Biochemist: The target is the ribosomal silencing factor RsfS from Bacillota.

Target sequence: MDPNVLKDEIVKILENKNGGDISVIDLANKSGIADFFVIATGKNPSHVKALAEAIEDKLAELNIDLIRSEGKNDARWIVLDYSYVIVHIFNAETRDFYCLETLWKER

Starting minibinder: SNEALEEDMQRFAYLARRMLRKIREVKEQVEENPGDEELREKLEQYIEYFKLFVEYMFEEFGDEEVYEYFMSKLEEIQ

In silico complex, binder last:
Amino acid sequence: MDPNVLKDEIVKILENKNGGDISVIDLANKSGIADFFVIATGKNPSHVKALAEAIEDKLAELNIDLIRSEGKNDARWIVLDYSYVIVHIFNAETRDFYCLETLWKER
Amino acid sequence: SNEALEEDMQRFAYLARRMLRKIREVKEQVEENPGDEELREKLEQYIEYFKLFVEYMFEEFGDEEVYEYFMSKLEEIQ
């Protein structure tokens, strides 16, 4: 699947589930770890997990394999690795503390 | 808490290992295509971002063992 199509599907899912502060970082000329990071905030532990589950459920329907996930039981920071796109779902406190997107945006 | 910080370190460590895998892949491409300056520039850029990321991890967690582990792995590639 085209990385742009995958990124757009993930953003759409996050919007439909009321994910907060959805941010897309284009990595093409930076780290090369992936083509995109997609970052969103969940309001509470249940919402963080629900956002991750919605992505997994929809992408599984589209036969898009999850390479690996980290932190699914944590509800503070869940990482979903879809190869070309890596999704980060944070609670607000953890997102603000690490400021992950500033590491790549302000180069 | 210490448990939350260890879990967060695991996410950072996963991302760092992902970056190293990509650096190894591009290094192989450079070796197979020695005249391709764009590949060499890409490799240098990926290494720079990896170093910044590992330095950021050290600033956040203060774990010298993790820092030295990743920097040693990068040296093995170079």
């Amino acid at each position: 699947m085209d990385p742009n199509v995958l990124k757009d599907e993930i953003v759409k899912i996050l919007e439909n589930k009321n994910g907060g502060d959805i941010s897309v970082i284009d990595l093409a000329n930076k780290s090369g770890i992936a083509d995109f990071f997609v970052i969103a905030t969940g309001k509470n532990p249940s919402h963080v997990k629900a956002l991750a589950e919605a992505i997994e459920d929809k992408l599984a329907e589209l036969n898009i394999d999850l390479i690996r996930s980290e932190g699914k039981n944590d509800a503070r920071w869940i990482v979903l690795d879809y190869s070309y796109v890596i999704v980060h779902i944070f609670n607000a406190e953890t997102r603000d503390f690490y400021c992950l997107e500033t590491l790549w945006k302000e180069r | 808490s210490n448990e939350a910080l260890e879990e967060d370190m695991q996410r950072f460590a996963y991302l760092a290992r992902r970056m190293l895998r990509k650096i190894r892949e591009v290094k192989e491409q450079v070796e197979e295509n020695p005249g391709d300056e764009e590949l060499r520039e890409k490799l240098e850029q990926y290494i720079e971002y990896f170093k910044l990321f590992v330095e950021y991890m050290f600033e956040e967690f203060g774990d010298e063992e993790v820092y030295e582990y990743f920097m040693s792995k990068l040296e093995e590639i170079q």

Structural biologist: Every structure and every effect on binding here is computed rather than measured.

Biochemist: The first round is Y14F, in the binder's first helix. What happens?

Structural biologist: It ranks lower, so the starting design remains the current lead. Tyr14 lies against the target's Arg68, Glu70 and Asp81, and hydrogen-bonds to Asp81. Phenylalanine keeps those neighbours and adds Val79, but lacks the hydroxyl, so the missing bond is the likely cost.

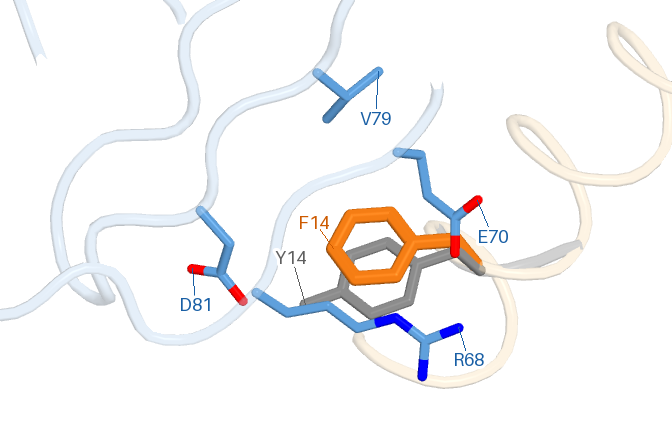
Y14F beside the target's Arg68, Glu70, Val79 and Asp81, with the old side chain gray, the new one orange and target residues blue. Dashes in these pictures mark polar contacts in a single prediction; the text counts only contacts that most of the models share.

Biochemist: What about L52A, in the second helix?

Structural biologist: The ranking holds steady, and the replacement is not kept. Leu52 rests against the target's Arg107, which alanine hardly reaches. That contact seems to contribute little.

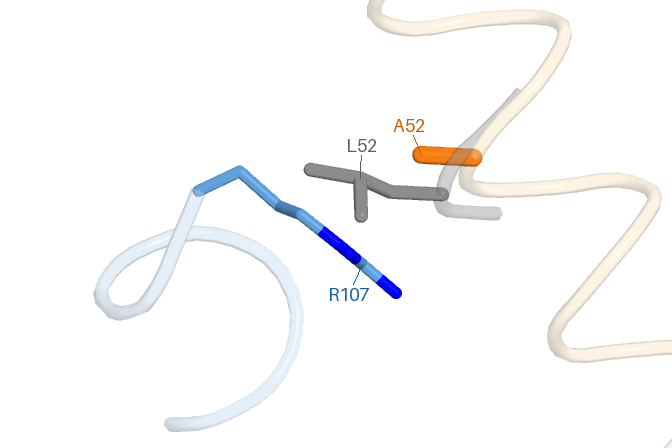
L52A with the target's Arg107.

Biochemist: And M19Y, in the first helix?

Structural biologist: It comes out about level, so methionine stays. Tyrosine preserves Met19's contacts with the target's Ile33 and Trp104 and adds a hydrogen bond to the target's Ser31 backbone. However, the binder's Tyr49 loses touch with Trp104, so gains and losses may cancel.

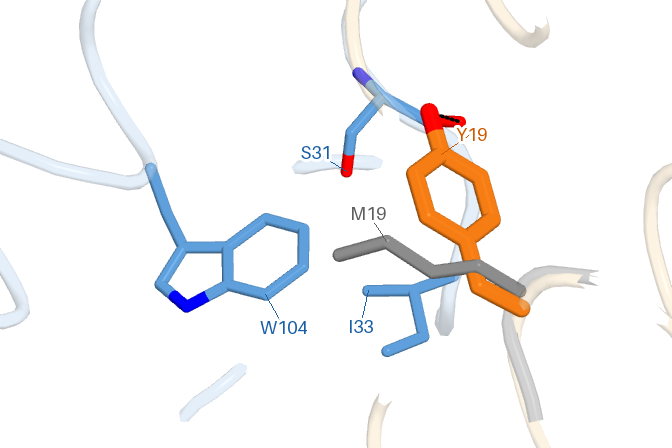
M19Y with the target's Ser31, Ile33 and Trp104.

Biochemist: How does the neighbouring R18E fare?

Structural biologist: The modelled interface deteriorates, and Arg18 is retained. It forms a salt bridge with the target's Asp81 and hydrogen-bonds to the backbone of the target's Ile33 and Ser83. Glutamate still touches Ile33, but gives up those bonds and puts a negative charge near Asp81. Both changes probably hurt.

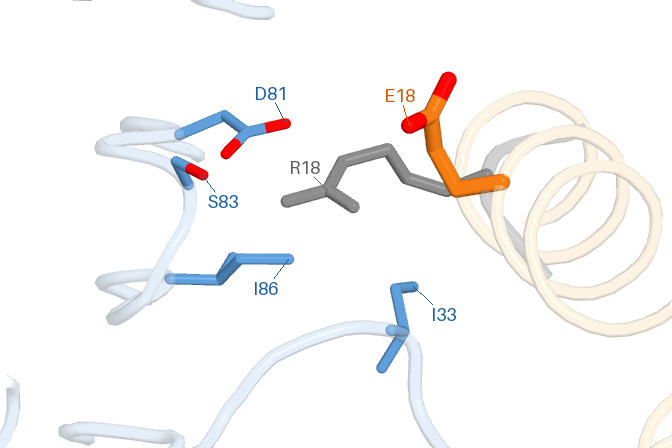
R18E with the target's Ile33, Asp81, Ser83 and Ile86.

Biochemist: What does E48Q do in the second helix?

Structural biologist: It makes no real difference and is set aside. Glu48 has a salt bridge to the target's Arg107, while neutral glutamine finds no lasting partner. The bridge looks dispensable, perhaps because water competes well for these charges.

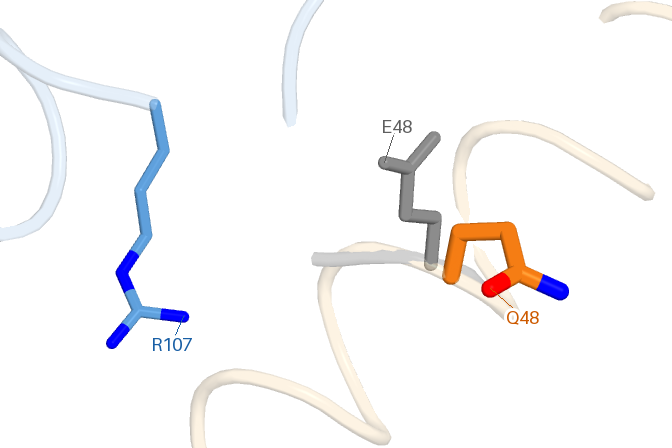
E48Q with the target's Arg107.

Biochemist: Next is R11A, in the first helix.

Structural biologist: That ranks higher and becomes the current lead. Arg11 lies against the target's Asp74, Trp77 and Val79, with a salt bridge to Asp74 and a hydrogen bond to the Trp77 backbone. Alanine keeps only a contact with Trp77, but the binder's Glu7 now meets the target's Gly71 and hydrogen-bonds to the target's Asn73. My inference is that removing the long side chain lets this target loop settle against the helix.

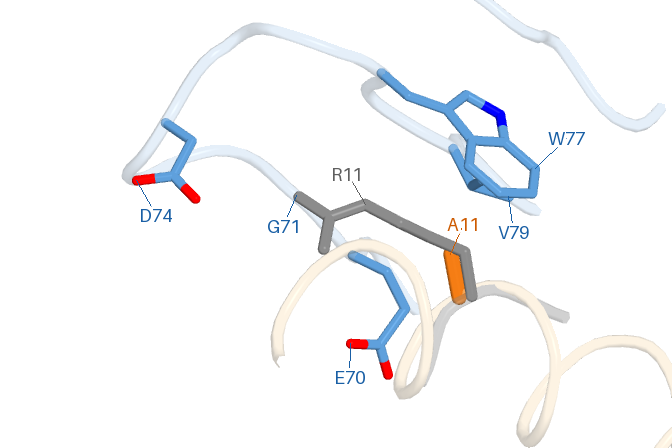
R11A with the target's Glu70, Gly71, Asp74, Trp77 and Val79.

Biochemist: What does L52A do with Ala11 in place?

Structural biologist: Again the ranking hardly moves, and leucine stays. Alanine nearly loses contact with the target's Arg107, while the binder's Tyr49 gains a hydrogen bond to that residue's backbone. Leucine's bulk appears optional in both settings.

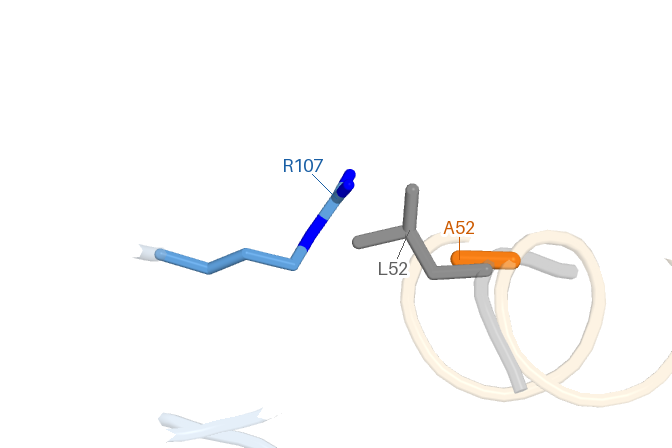
L52A in the Ala11 design, with the target's Arg107.

Biochemist: And Q45T, also in the second helix?

Structural biologist: It is a tie, leaving the current lead unchanged. Gln45 touches the target's Asn29 and Lys30 and hydrogen-bonds to the Asn29 backbone. The shorter threonine reaches only Lys30, which suggests that the bond matters little.

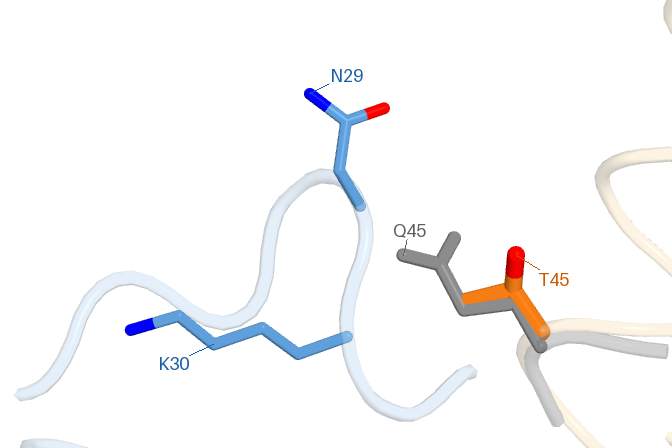
Q45T with the target's Asn29 and Lys30.

Biochemist: How about F12M, in the first helix?

Structural biologist: The two rank alike, so Phe12 remains. Both side chains nestle against the target's Trp77 and Tyr98. A flexible hydrophobic chain apparently covers these rings about as well as another ring does.

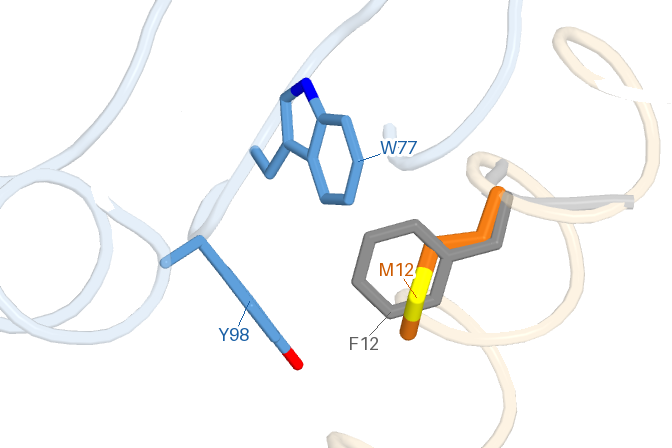
F12M with the target's Trp77 and Tyr98.

Biochemist: What comes of Y56V, in the second helix?

Structural biologist: No appreciable change, and it is not adopted. Tyr56 hydrogen-bonds to the backbone of the target's Tyr98 and touches the target's Leu103. Valine loses both interactions and only grazes the target's Leu100. The binder's Leu52 picks up Leu103, which may compensate.

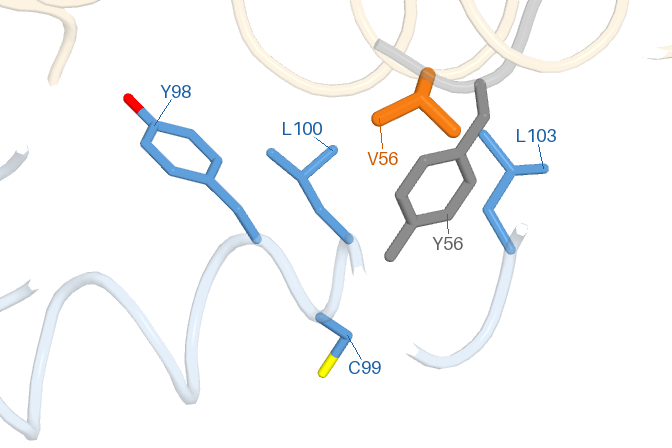
Y56V with the target's Tyr98, Cys99, Leu100 and Leu103.

Biochemist: And Y56A at the same position?

Structural biologist: That is level too, so tyrosine stays. Alanine touches the target's Leu103 but cannot make the hydrogen bond. Taken together, the two replacements suggest that this design needs neither the ring nor its hydroxyl.

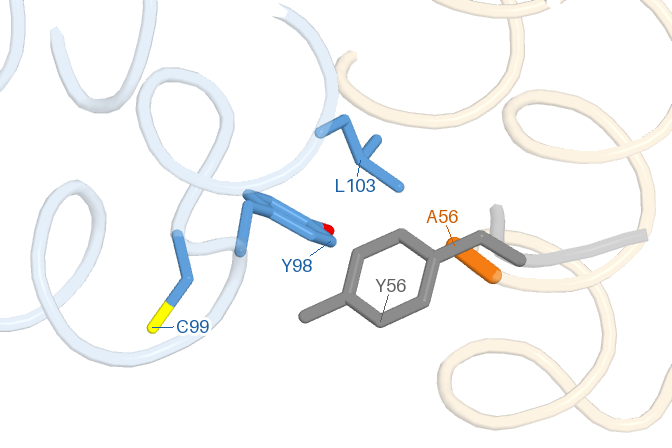
Y56A with the target's Tyr98, Cys99 and Leu103.

Biochemist: One helical turn along, what does E60K do?

Structural biologist: The modelled interface improves, and Lys60 joins Ala11 in the current lead. With Ala11 present, Glu60 has no stable hold on the target. Lysine lies along the target's Phe97 and Tyr98 and hydrogen-bonds to the Phe97 backbone. Its hydrocarbon stem plausibly suits the rings, and its amine can donate to a carbonyl, which a carboxylate cannot.

Nearby, the binder's Tyr56 gains a bond to the target's Cys99 backbone. The binder's Met57 now meets the target's Trp77 and Tyr98, although the binder's Phe12 leaves Tyr98.

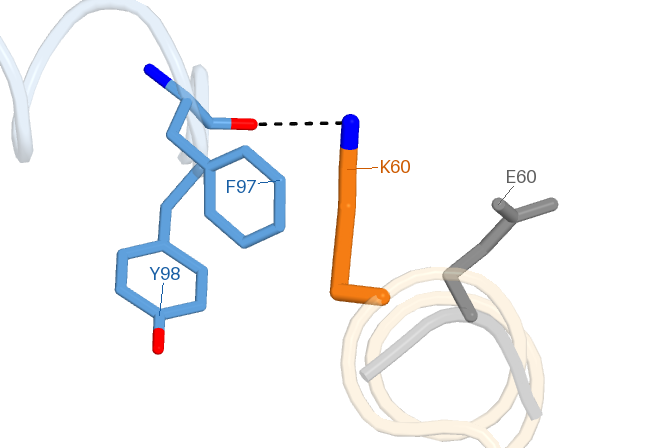
E60K with the target's Phe97 and Tyr98.

Biochemist: What about K22L, in the first helix?

Structural biologist: It ranks much the same and is left out. Lysine and leucine both lean on the target's Gly32, so the charge seems unimportant for that contact.

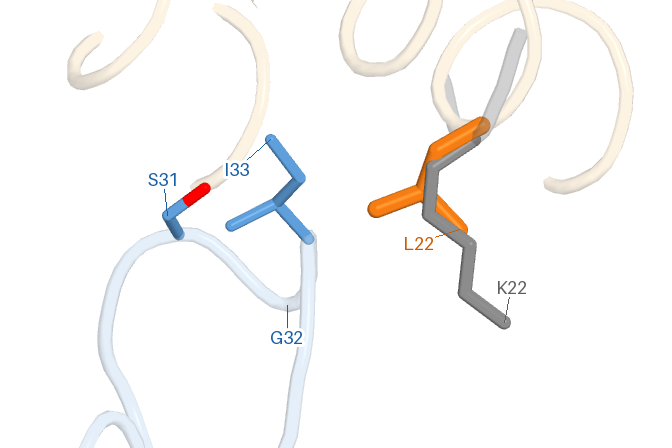
K22L with the target's Ser31, Gly32 and Ile33.

Biochemist: How does M57Q turn out, in the second helix?

Structural biologist: Lower than the current lead, which keeps its methionine. Met57 sits against the target's Trp77 and Tyr98, whereas glutamine makes no persistent contact. The two are similar in length, so this aromatic patch probably prefers a nonpolar partner.

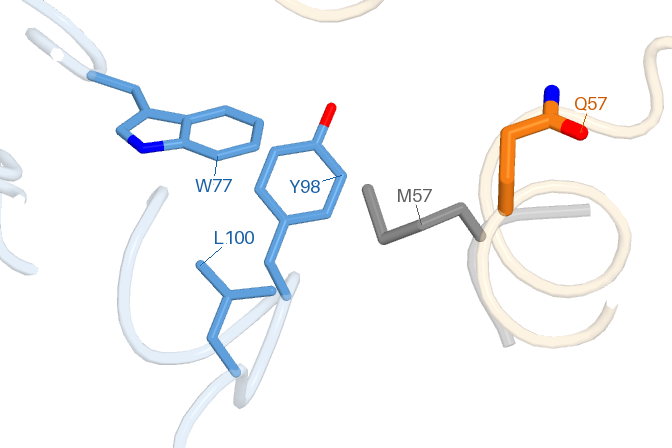
M57Q with the target's Trp77, Tyr98 and Leu100.

Biochemist: And D8I, in the first helix?

Structural biologist: The design ranks lower, and Asp8 stays. Aspartate touches the target's Trp77 and Tyr98, hydrogen-bonds to Tyr98 and forms a salt bridge with the target's Arg76. Isoleucine touches all of them but makes neither polar interaction. Here, hydrophobic contact seems a poor substitute.

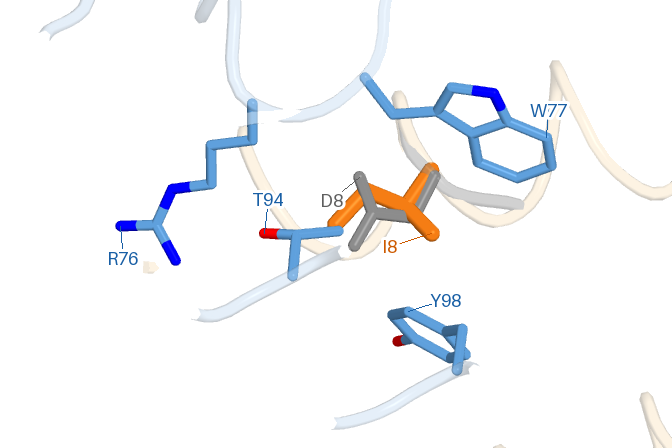
D8I with the target's Arg76, Trp77, Thr94 and Tyr98.

Biochemist: What happens with L15F, in the same helix?

Structural biologist: The modelled interface deteriorates sharply, so leucine is kept. Leu15 fits among the target's Ile33, Trp77, Ile86 and His88. Phenylalanine keeps these and adds Val79, but the binder's Glu7 loses its hold on the target's Gly71 and its bond to the Asn73 backbone. The ring may be too bulky for the pocket, shifting the helix away from that loop.

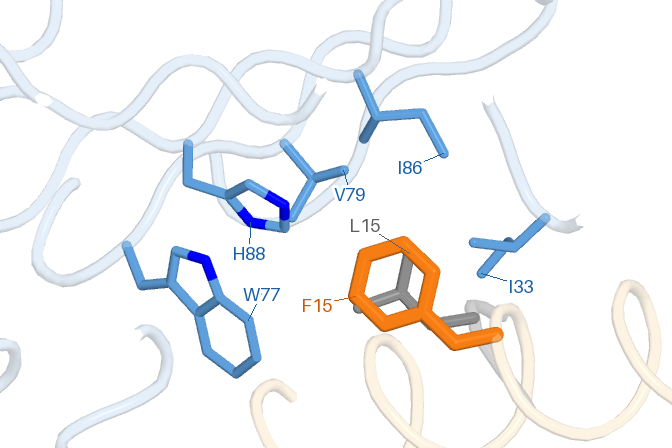
L15F with the target's Ile33, Trp77, Val79, Ile86 and His88.

Biochemist: And Q45K, in the second helix?

Structural biologist: It neither gains nor loses ground, and glutamine remains. Lysine still touches the target's Asn29 and Lys30, without the backbone hydrogen bond. As with threonine, that bond appears expendable.

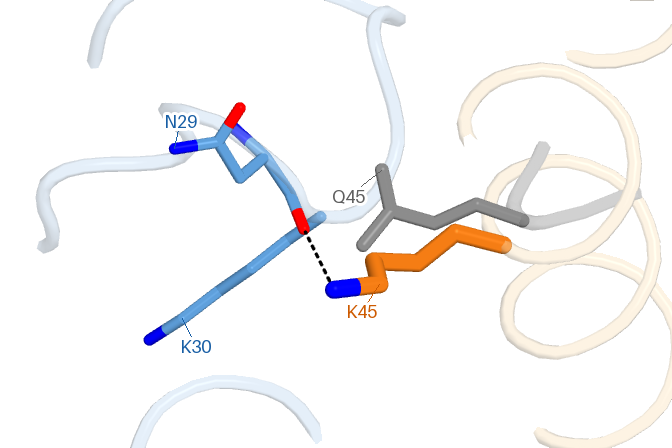
Q45K with the target's Asn29 and Lys30.

Biochemist: What about Y14I, in the first helix?

Structural biologist: It ranks far lower and is dropped. Isoleucine touches the target's Arg68, Ser69, Glu70 and Val79, but loses Asp81 altogether, hydrogen bond included. The binder's Arg18 also loses its side-on contact with the target's Ile33. Alongside Y14F, this suggests that both tyrosine's hydroxyl and the reach of its flat ring matter.

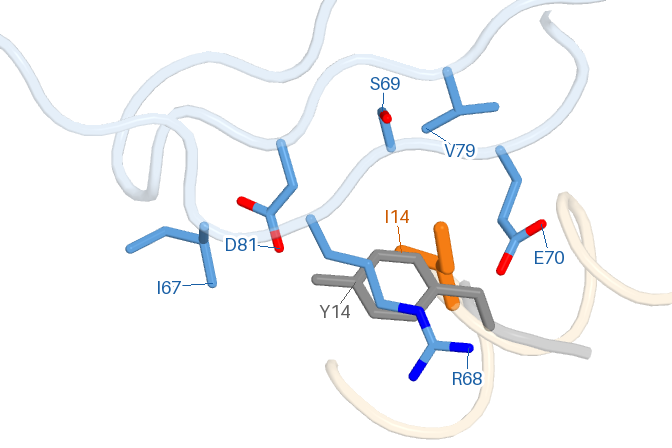
Y14I with the target's Ile67, Arg68, Ser69, Glu70, Val79 and Asp81.

Biochemist: Which design is best overall?

Structural biologist: The one carrying R11A and E60K. It ranks far higher than the start, and its interface is predicted with confidence.

Final minibinder: SNEALEEDMQAFAYLARRMLRKIREVKEQVEENPGDEELREKLEQYIEYFKLFVEYMFEKFGDEEVYEYFMSKLEEIQ

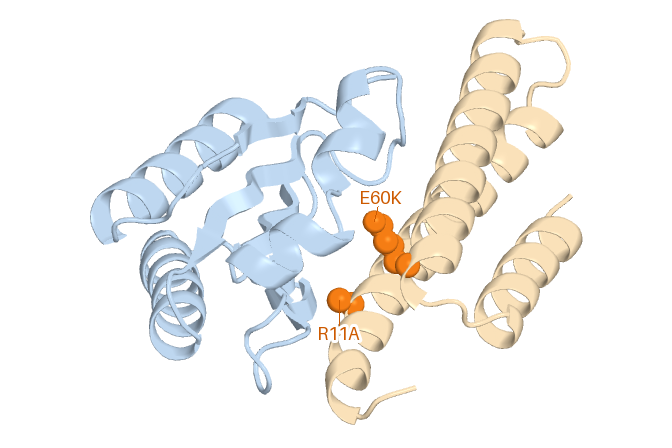
The final complex, with the target pale blue, the binder pale orange and the side chains that differ from the start as orange spheres.

Biochemist: So what does this target want from a binder?

Structural biologist: On the binder's first helix, the predictions favor Tyr14 and Arg18, both bonding to the target's Asp81, and Asp8 pairing with the target's Arg76 and Tyr98. They favor leucine at binder position 15, in the pocket by the target's Ile33 and Ile86, and a small residue at 11, which seems to let the binder's Glu7 reach the target's Asn73 loop.

On the second helix, they favor nonpolar Met57 against the target's Trp77 and Tyr98, and Lys60 along the target's Phe97 and Tyr98. Binder positions 12, 19, 22, 45, 48, 52 and 56 tolerate the replacements tried, though 56 is varied only before Lys60 arrives.

The predictions argue against a larger ring at binder position 15, losing the hydroxyl or ring at 14, an acid at 18, a hydrophobic substitute at 8 and a polar one at 57. Extra contact alone is a poor guide: each side chain needs the size and chemistry that suit its patch of the target.